A tyrosine projects from a helix of the Thermoprotei recombinase RecB, beside an exposed strand edge, and together they form the site addressed here by a 63-residue minibinder. All structures and effects on binding described below are computed, and none has been measured.

Target sequence: MRFVALYAPSSVQRIIDFVKTVFLFHDYQPIIIKPVGAAAQIGVPEAYKIAYRQKKSLIVLPEINDIIEVLGISEVYYLDERGEEIEINNLKKSSVALVINGGDQEPSKKELLNTRIVRVKGVDSSLPPVGLTAIILYLLSRDTM

Starting binder: MSLEKFREIAKEFNEKALELIEEGKSEEGQEFIAVVNDPELLKRMAKLYAKFNPAFKEIAKKI

Backbone model:
Amino acid sequence: MRFVALYAPSSVQRIIDFVKTVFLFHDYQPIIIKPVGAAAQIGVPEAYKIAYRQKKSLIVLPEINDIIEVLGISEVYYLDERGEEIEINNLKKSSVALVINGGDQEPSKKELLNTRIVRVKGVDSSLPPVGLTAIILYLLSRDTM
Amino acid sequence: MSLEKFREIAKEFNEKALELIEEGKSEEGQEFIAVVNDPELLKRMAKLYAKFNPAFKEIAKKI
């Protein structure tokens, strides 16, 4: 099972665009982590309806660590420019979750404790979250070998 | 579990989850929300939800 998670999305539109983007890729399922305010009240219900209509999966979790505890995914990568540089092929695993910051505040060190903080060679992790998602998933969807 | 039985159980789960979201019970009374279209994910989420919501206990028994 492969997942892409959007952490603390700051707007309704960001949630909707993220979910629609991930649904264009067959191998990945979207997670929304720690939505608050209008993003939670409006964005999550709308995204849920989109997932239901398309017969796709969508998961909302309170915390990053719930990826491990609820979904049983031990390979959790947080994408950040200050992370260890890796090649895209290091993320081509059968059981993995990628976490992208969707909000104005970064996760705390405690929230990231059980993650690997990485950056992908040739990709700017400071891109807007939906753009970063699209580029990473495009690179992961390509048969490079 | 047969594909037809999975689809029936998943539909029941997803419709109930959608009801809870539309009723505005997602902020404080729901820790985990899912729409599931994968058998392994359905098992995990139904088992989790059964701990906190009686409606999902009956669904989890069918798995």

The tyrosine, target Y48, meets binder L18, I21, I33 and V35. The binder's first helix lies along the tyrosine's helix, its strand pairs with target L58 and V60, and its second helix reaches target M1, I59, V70 and L71. Each trial alters the parent sequence, the best design up to that point, and is compared with it. All changes are in the binder.

## Trial 1: F32Y

F32Y adds a hydroxyl to a loop residue resting against target L61, P62 and D66. The change is predicted to strengthen binding and is carried forward. Y32 keeps L61 and P62 but loses D66, while binder V35 loses target A51. A hydroxyl may suit this partly polar patch, although no new contact explains the gain.

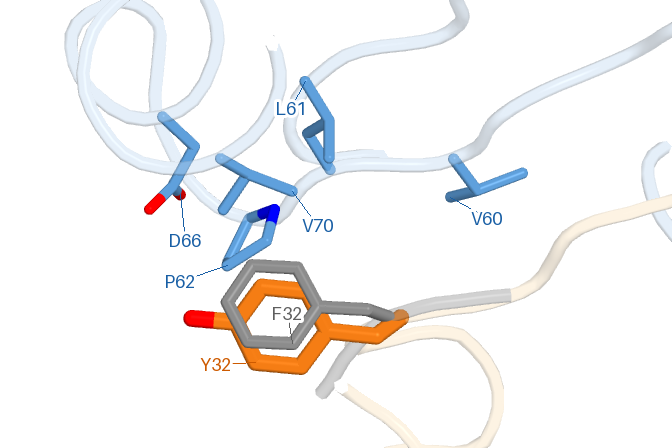
F32Y near target L61, P62 and D66, with the old side chain gray, the new one orange and target residues blue. Dashes in these pictures mark polar contacts in a single prediction; the discussion ignores those that don't recur across predictions.

## Trial 2: I21L and V36Q

I21L alters a first-helix contact with target P45 and Y48, and V36Q replaces a loop residue that grazes target S57. The variant is predicted to bind much more weakly. It cannot be placed reliably on the target, so the cause remains unresolved.

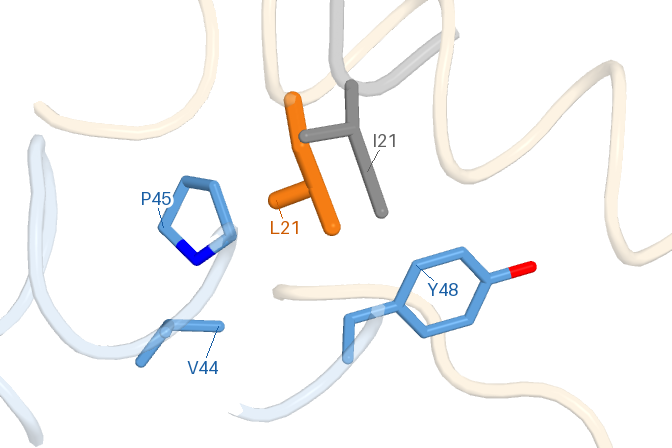
I21L beside target V44, P45 and Y48.

## Trial 3: I21M, E31I and V35M

I21M changes the same helix position, E31I a loop residue touching target P62, and V35M a strand residue nestled among target Y48, Y52 and L58. Together they underperform in silico and yield no dependable binding geometry. A longer methionine might crowd the paired strands, but its effect is not isolated.

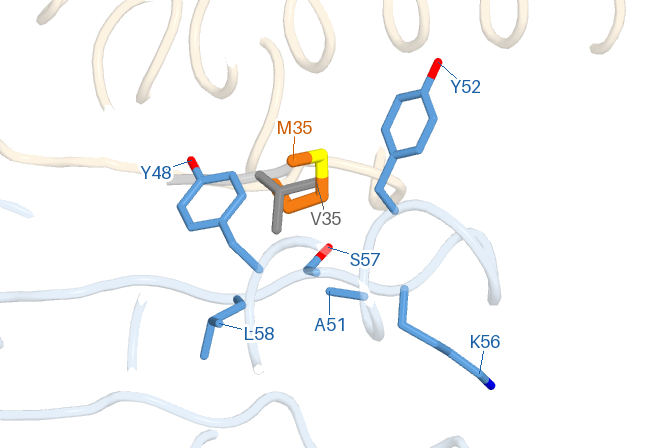
V35M among target Y48, A51, Y52 and L58.

## Trial 4: Q30E

Q30E puts a negative charge on a loop residue with no persistent target contact. This alone is predicted to be strongly deleterious, and the binder's placement becomes uncertain. Repulsion from the target's acidic E63 and D66 is one possible cause.

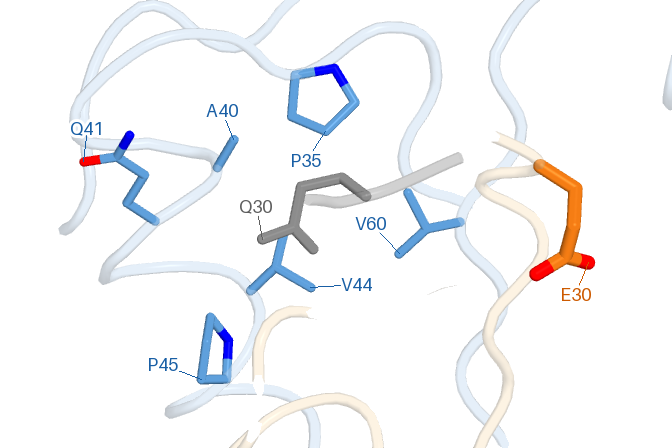
Q30E with target P35, A40, Q41, V44 and V60.

## Trial 5: A34W and D38Q

A34W enlarges a strand residue that brushes target Y48 and L58, while D38Q replaces a loop residue hydrogen-bonded to target Q29. Predicted binding weakens sharply, with no reliable model of the complex. The bulky indole could obstruct strand pairing, or glutamine could fit the hydrogen bond poorly.

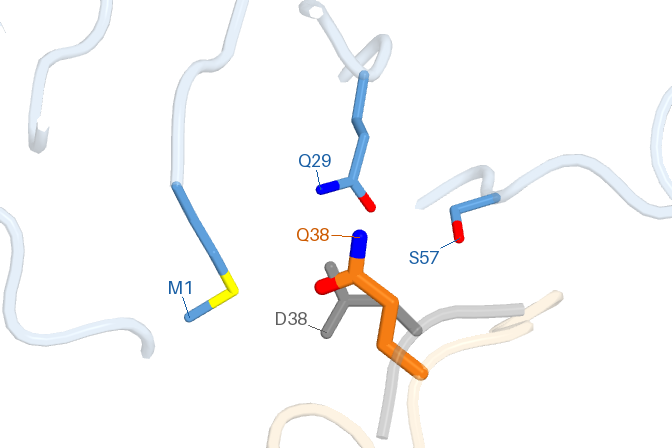
D38Q near target M1, Q29 and S57.

## Trial 6: E15P and L41A

E15P replaces a first-helix residue hydrogen-bonded to target Y52, and L41A shortens a second-helix residue lying on target I59. The pair underperforms severely in silico, leaving its contacts undefined. Proline probably disturbs the helix, and alanine offers less hydrophobic surface; either could be responsible.

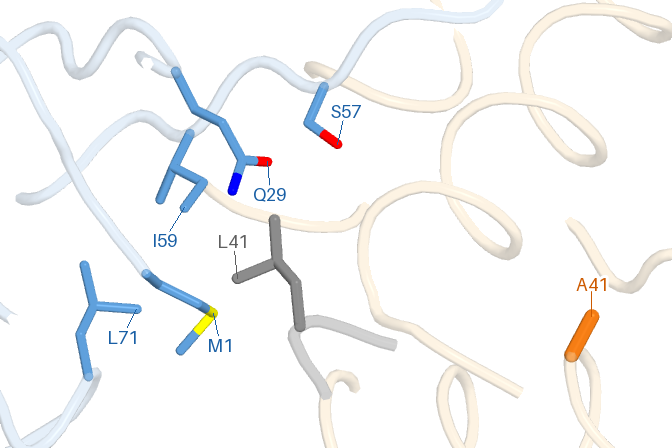
L41A facing target M1, I59 and L71.

## Trial 7: I21L, M45I and A55Q

I21L returns at the contact with target P45 and Y48. It comes with M45I, in the second helix at the fringe of target V70 and L71, and A55Q, in the third helix with no regular target partner. This variant is predicted to bind more tightly and becomes the parent sequence.

L21 retains Y48, the other two positions remain peripheral, and binder D38 now also rests against target Q29. No single change can be credited, but the tolerance of leucine here points to V36Q as the likelier liability in trial 2.

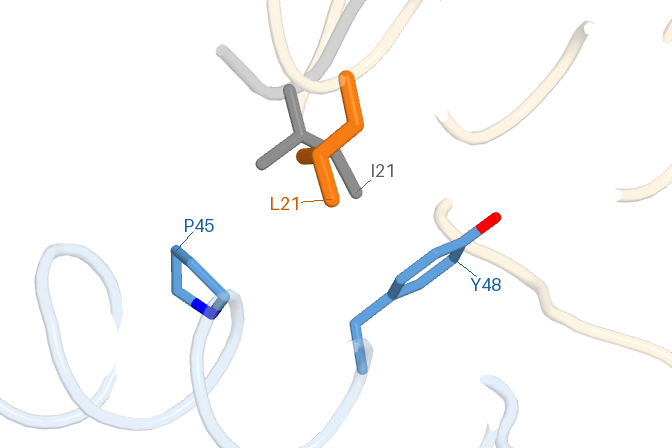
I21L next to target P45 and Y48.

## Trial 8: A10H

A10H enlarges a first-helix residue that has no lasting contact with the target. The change is predicted to weaken binding greatly. No trustworthy complex emerges, perhaps because histidine disrupts packing within the binder itself.

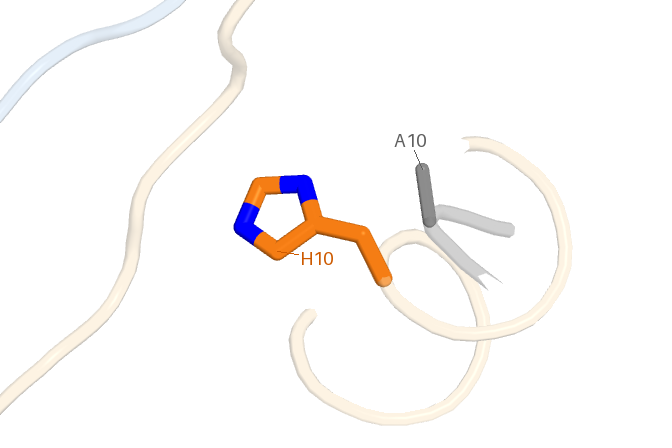
A10H, with no target residue close enough to draw.

## Trial 9: L18P

L18P replaces a first-helix leucine that lies against target Y48 and Y52 and hydrogen-bonds to Y48 through its backbone. The variant is predicted to bind more weakly. P18 only skims Y48, binder L21 and A34 lose their contacts with it, and binder V35 no longer packs against target L58. Such scattered losses suggest that proline distorts the helix as well as removing hydrophobic bulk.

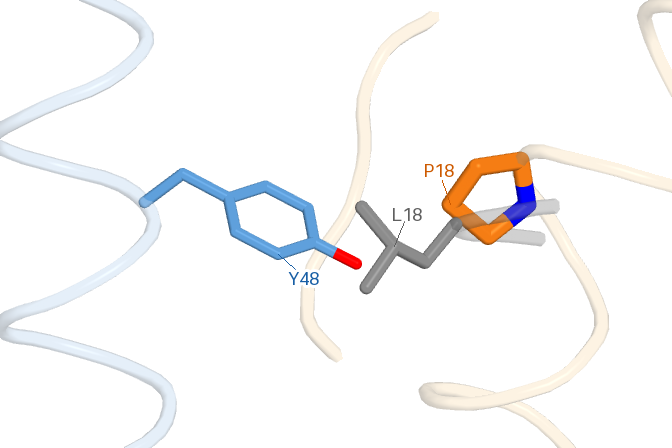
L18P beside target Y48.

## Trial 10: E31I and K57A

E31I makes the loop residue at target P62 hydrophobic, and K57A trims a third-helix residue outside the interface. The combination is predicted to be beneficial, and both changes enter the parent sequence.

I31 lightly touches target V60, L61 and P62. The first helix appears to shift: binder N14 trades target Y52 for Y48, L18 gains target V44 and P45 but loses its backbone hydrogen bond, and L21 leaves Y48. This repacking may underlie the gain, though the two changes cannot be separated.

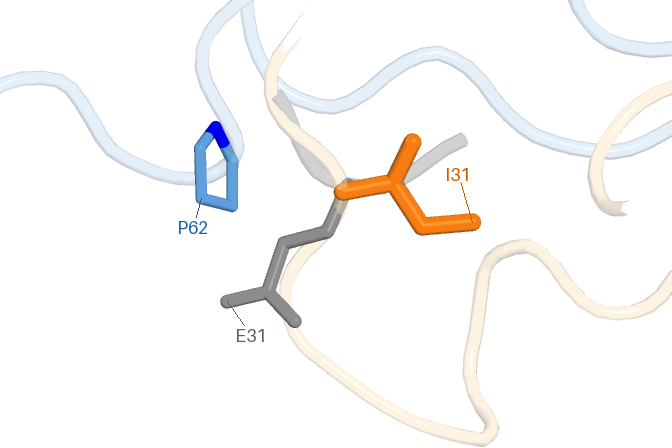
E31I near target P62.

## Trial 11: E28P and L41I

E28P alters a loop residue without a stable target partner, and L41I reshapes a side chain seated on target M1, F3 and I59. In silico, the variant underperforms by a wide margin. P28 reaches target V36, but I41 keeps only M1, and the binder's loop loses contacts from E27 to target V36, Q30 to P62 and Y32 to D66, the last a hydrogen bond. Both a stiffened loop and isoleucine's branching near the backbone are plausible causes.

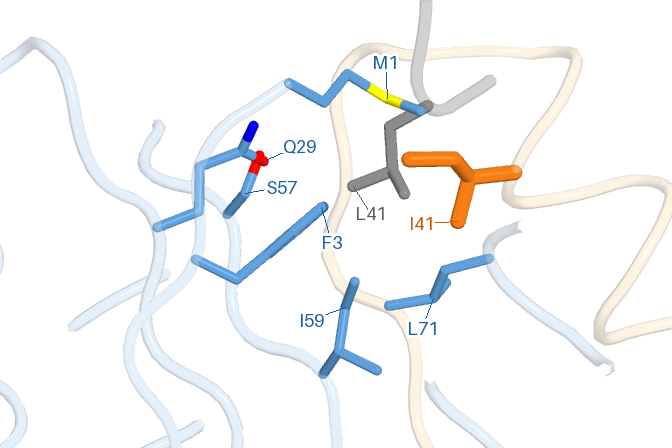
L41I among target M1, F3, Q29 and I59.

## Trial 12: L21M and E27K

L21M lengthens a residue that now sits against target A40 and V44, while E27K reverses the charge of a loop residue touching target V36. Much weaker binding is predicted. M21 moves to target P45 and Y48, K27 disengages, and binder L18, E22 and Q30 lose target V44, P45 and P62, respectively. Either change may unsettle the helix and adjoining loop.

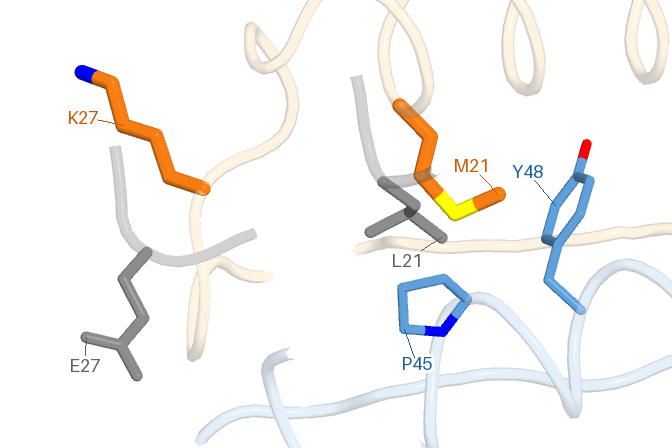
L21M and E27K with target P45 and Y48.

## Trial 13: R7E, A10H and E28P

R7E reverses a first-helix charge next to target K55, while A10H and E28P affect residues lacking regular target contacts. The set is predicted to be highly deleterious. None of the new residues engages the target, and the loop loses the same contacts as in trial 11. Given trial 8, A10H may be sufficient to explain the result.

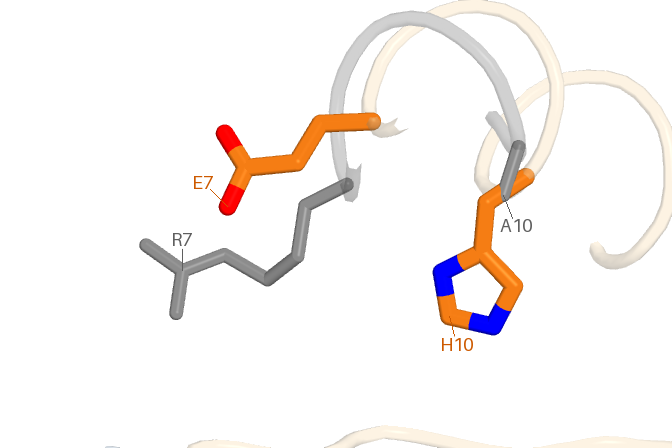
R7E and A10H, with no target residue near enough to show.

## Trial 14: E22M and L41I

E22M removes a first-helix charge at target P45, and L41I again alters the contact with target M1, F3 and I59. The two are predicted to weaken binding markedly. M22 stays on P45, whereas I41 exchanges I59 for target Q29. Binder D38 loses its packing against M1 and Q29, as does Y32 against target D66. Isoleucine may fit this hydrophobic patch less well than leucine.

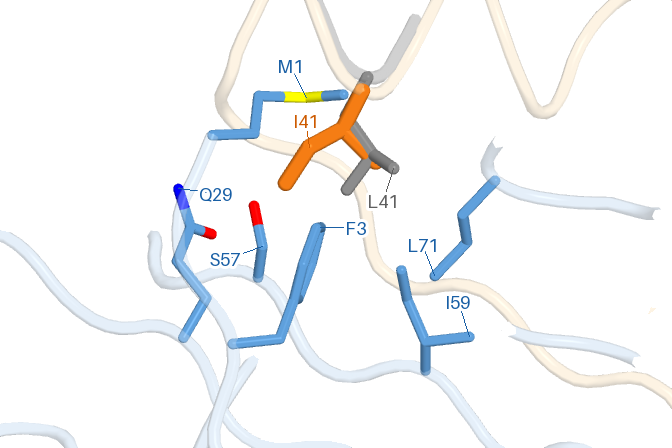
L41I with target M1, F3, Q29 and I59.

## Trial 15: A10H and E22M

A10H, away from the interface, is paired with E22M at the contact with target P45. This design falls far below the parent sequence in silico. H10 remains unengaged and M22 keeps P45, but binder E27 and D38 lose target V36 and M1, respectively. An indirect effect of histidine is again plausible, leaving the role of E22M unclear.

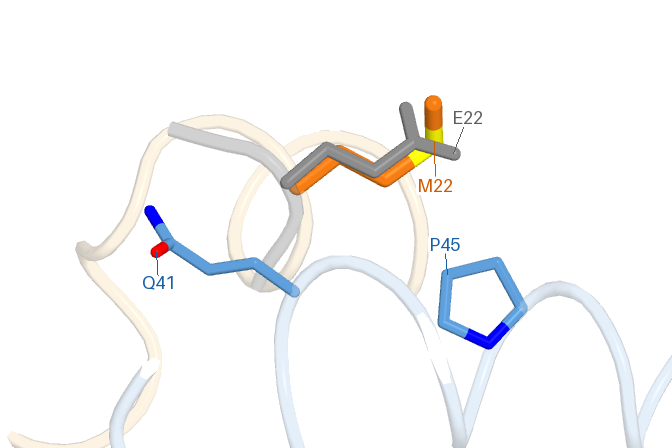
E22M near target Q41 and P45.

## Trial 16: E22M, S26I and L41I

E22M, at target P45, and L41I, at target M1, F3 and I59, are joined by S26I, in a loop residue bordering target P35, V36 and A40. The variant is predicted to bind far more weakly. M22 holds P45, I26 finds no consistent partner, and I41 retains only M1. The loop losses of trial 11 recur, suggesting a poorer fit in both the loop and the second helix.

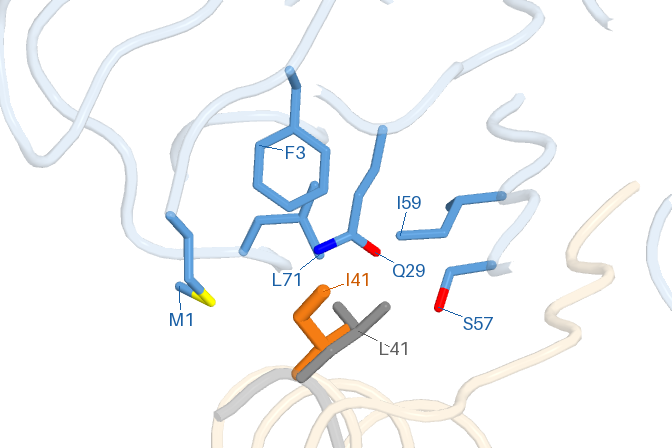
L41I facing target M1, F3, I59 and L71.

## The resulting design

The best design overall is that of trial 10, which carries I21L, E31I, F32Y, M45I, A55Q and K57A. It is predicted to bind much more tightly than the starting binder, and its interface is modelled with confidence.

Final binder: MSLEKFREIAKEFNEKALELLEEGKSEEGQIYIAVVNDPELLKRIAKLYAKFNPQFAEIAKKI

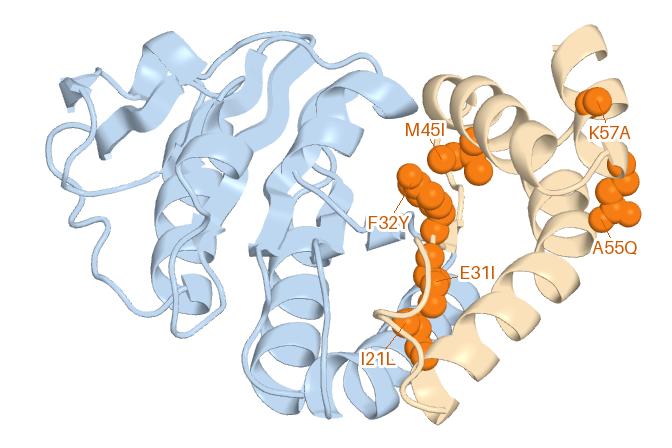
The final complex, with the target pale blue, the binder pale orange and side chains that differ from the start as orange spheres.

The predictions favor a hydrophobic center built around target Y48. Binder I33 and V35 flank the tyrosine with branched side chains while their backbones pair with target V60 and L58, and binder L18 and L21 together cover target A40, V44, P45 and Y48. In the second helix, L41 fits target M1, F3 and I59. Every variant replacing it underperforms, although always with other changes present.

Around this center, the models favor more polar side chains. Tyrosine is preferred to phenylalanine at binder position 32, where it hydrogen-bonds to target D66 in the final complex. Binder Q30, N37, D38 and R44 add hydrogen bonds to target E63, the K55 backbone, Q29 and the L71 backbone, respectively.

The clearest changes to avoid, each predicted to weaken binding on its own, are proline at binder position 18, glutamate at 30 and histidine at 10. Methionine at 21 or 22 and proline at 28 are suspect only in combination. The predictions thus favor an unbroken first helix, a neutral amide at position 30 and a small side chain at position 10, even though that residue has no direct hold on the target.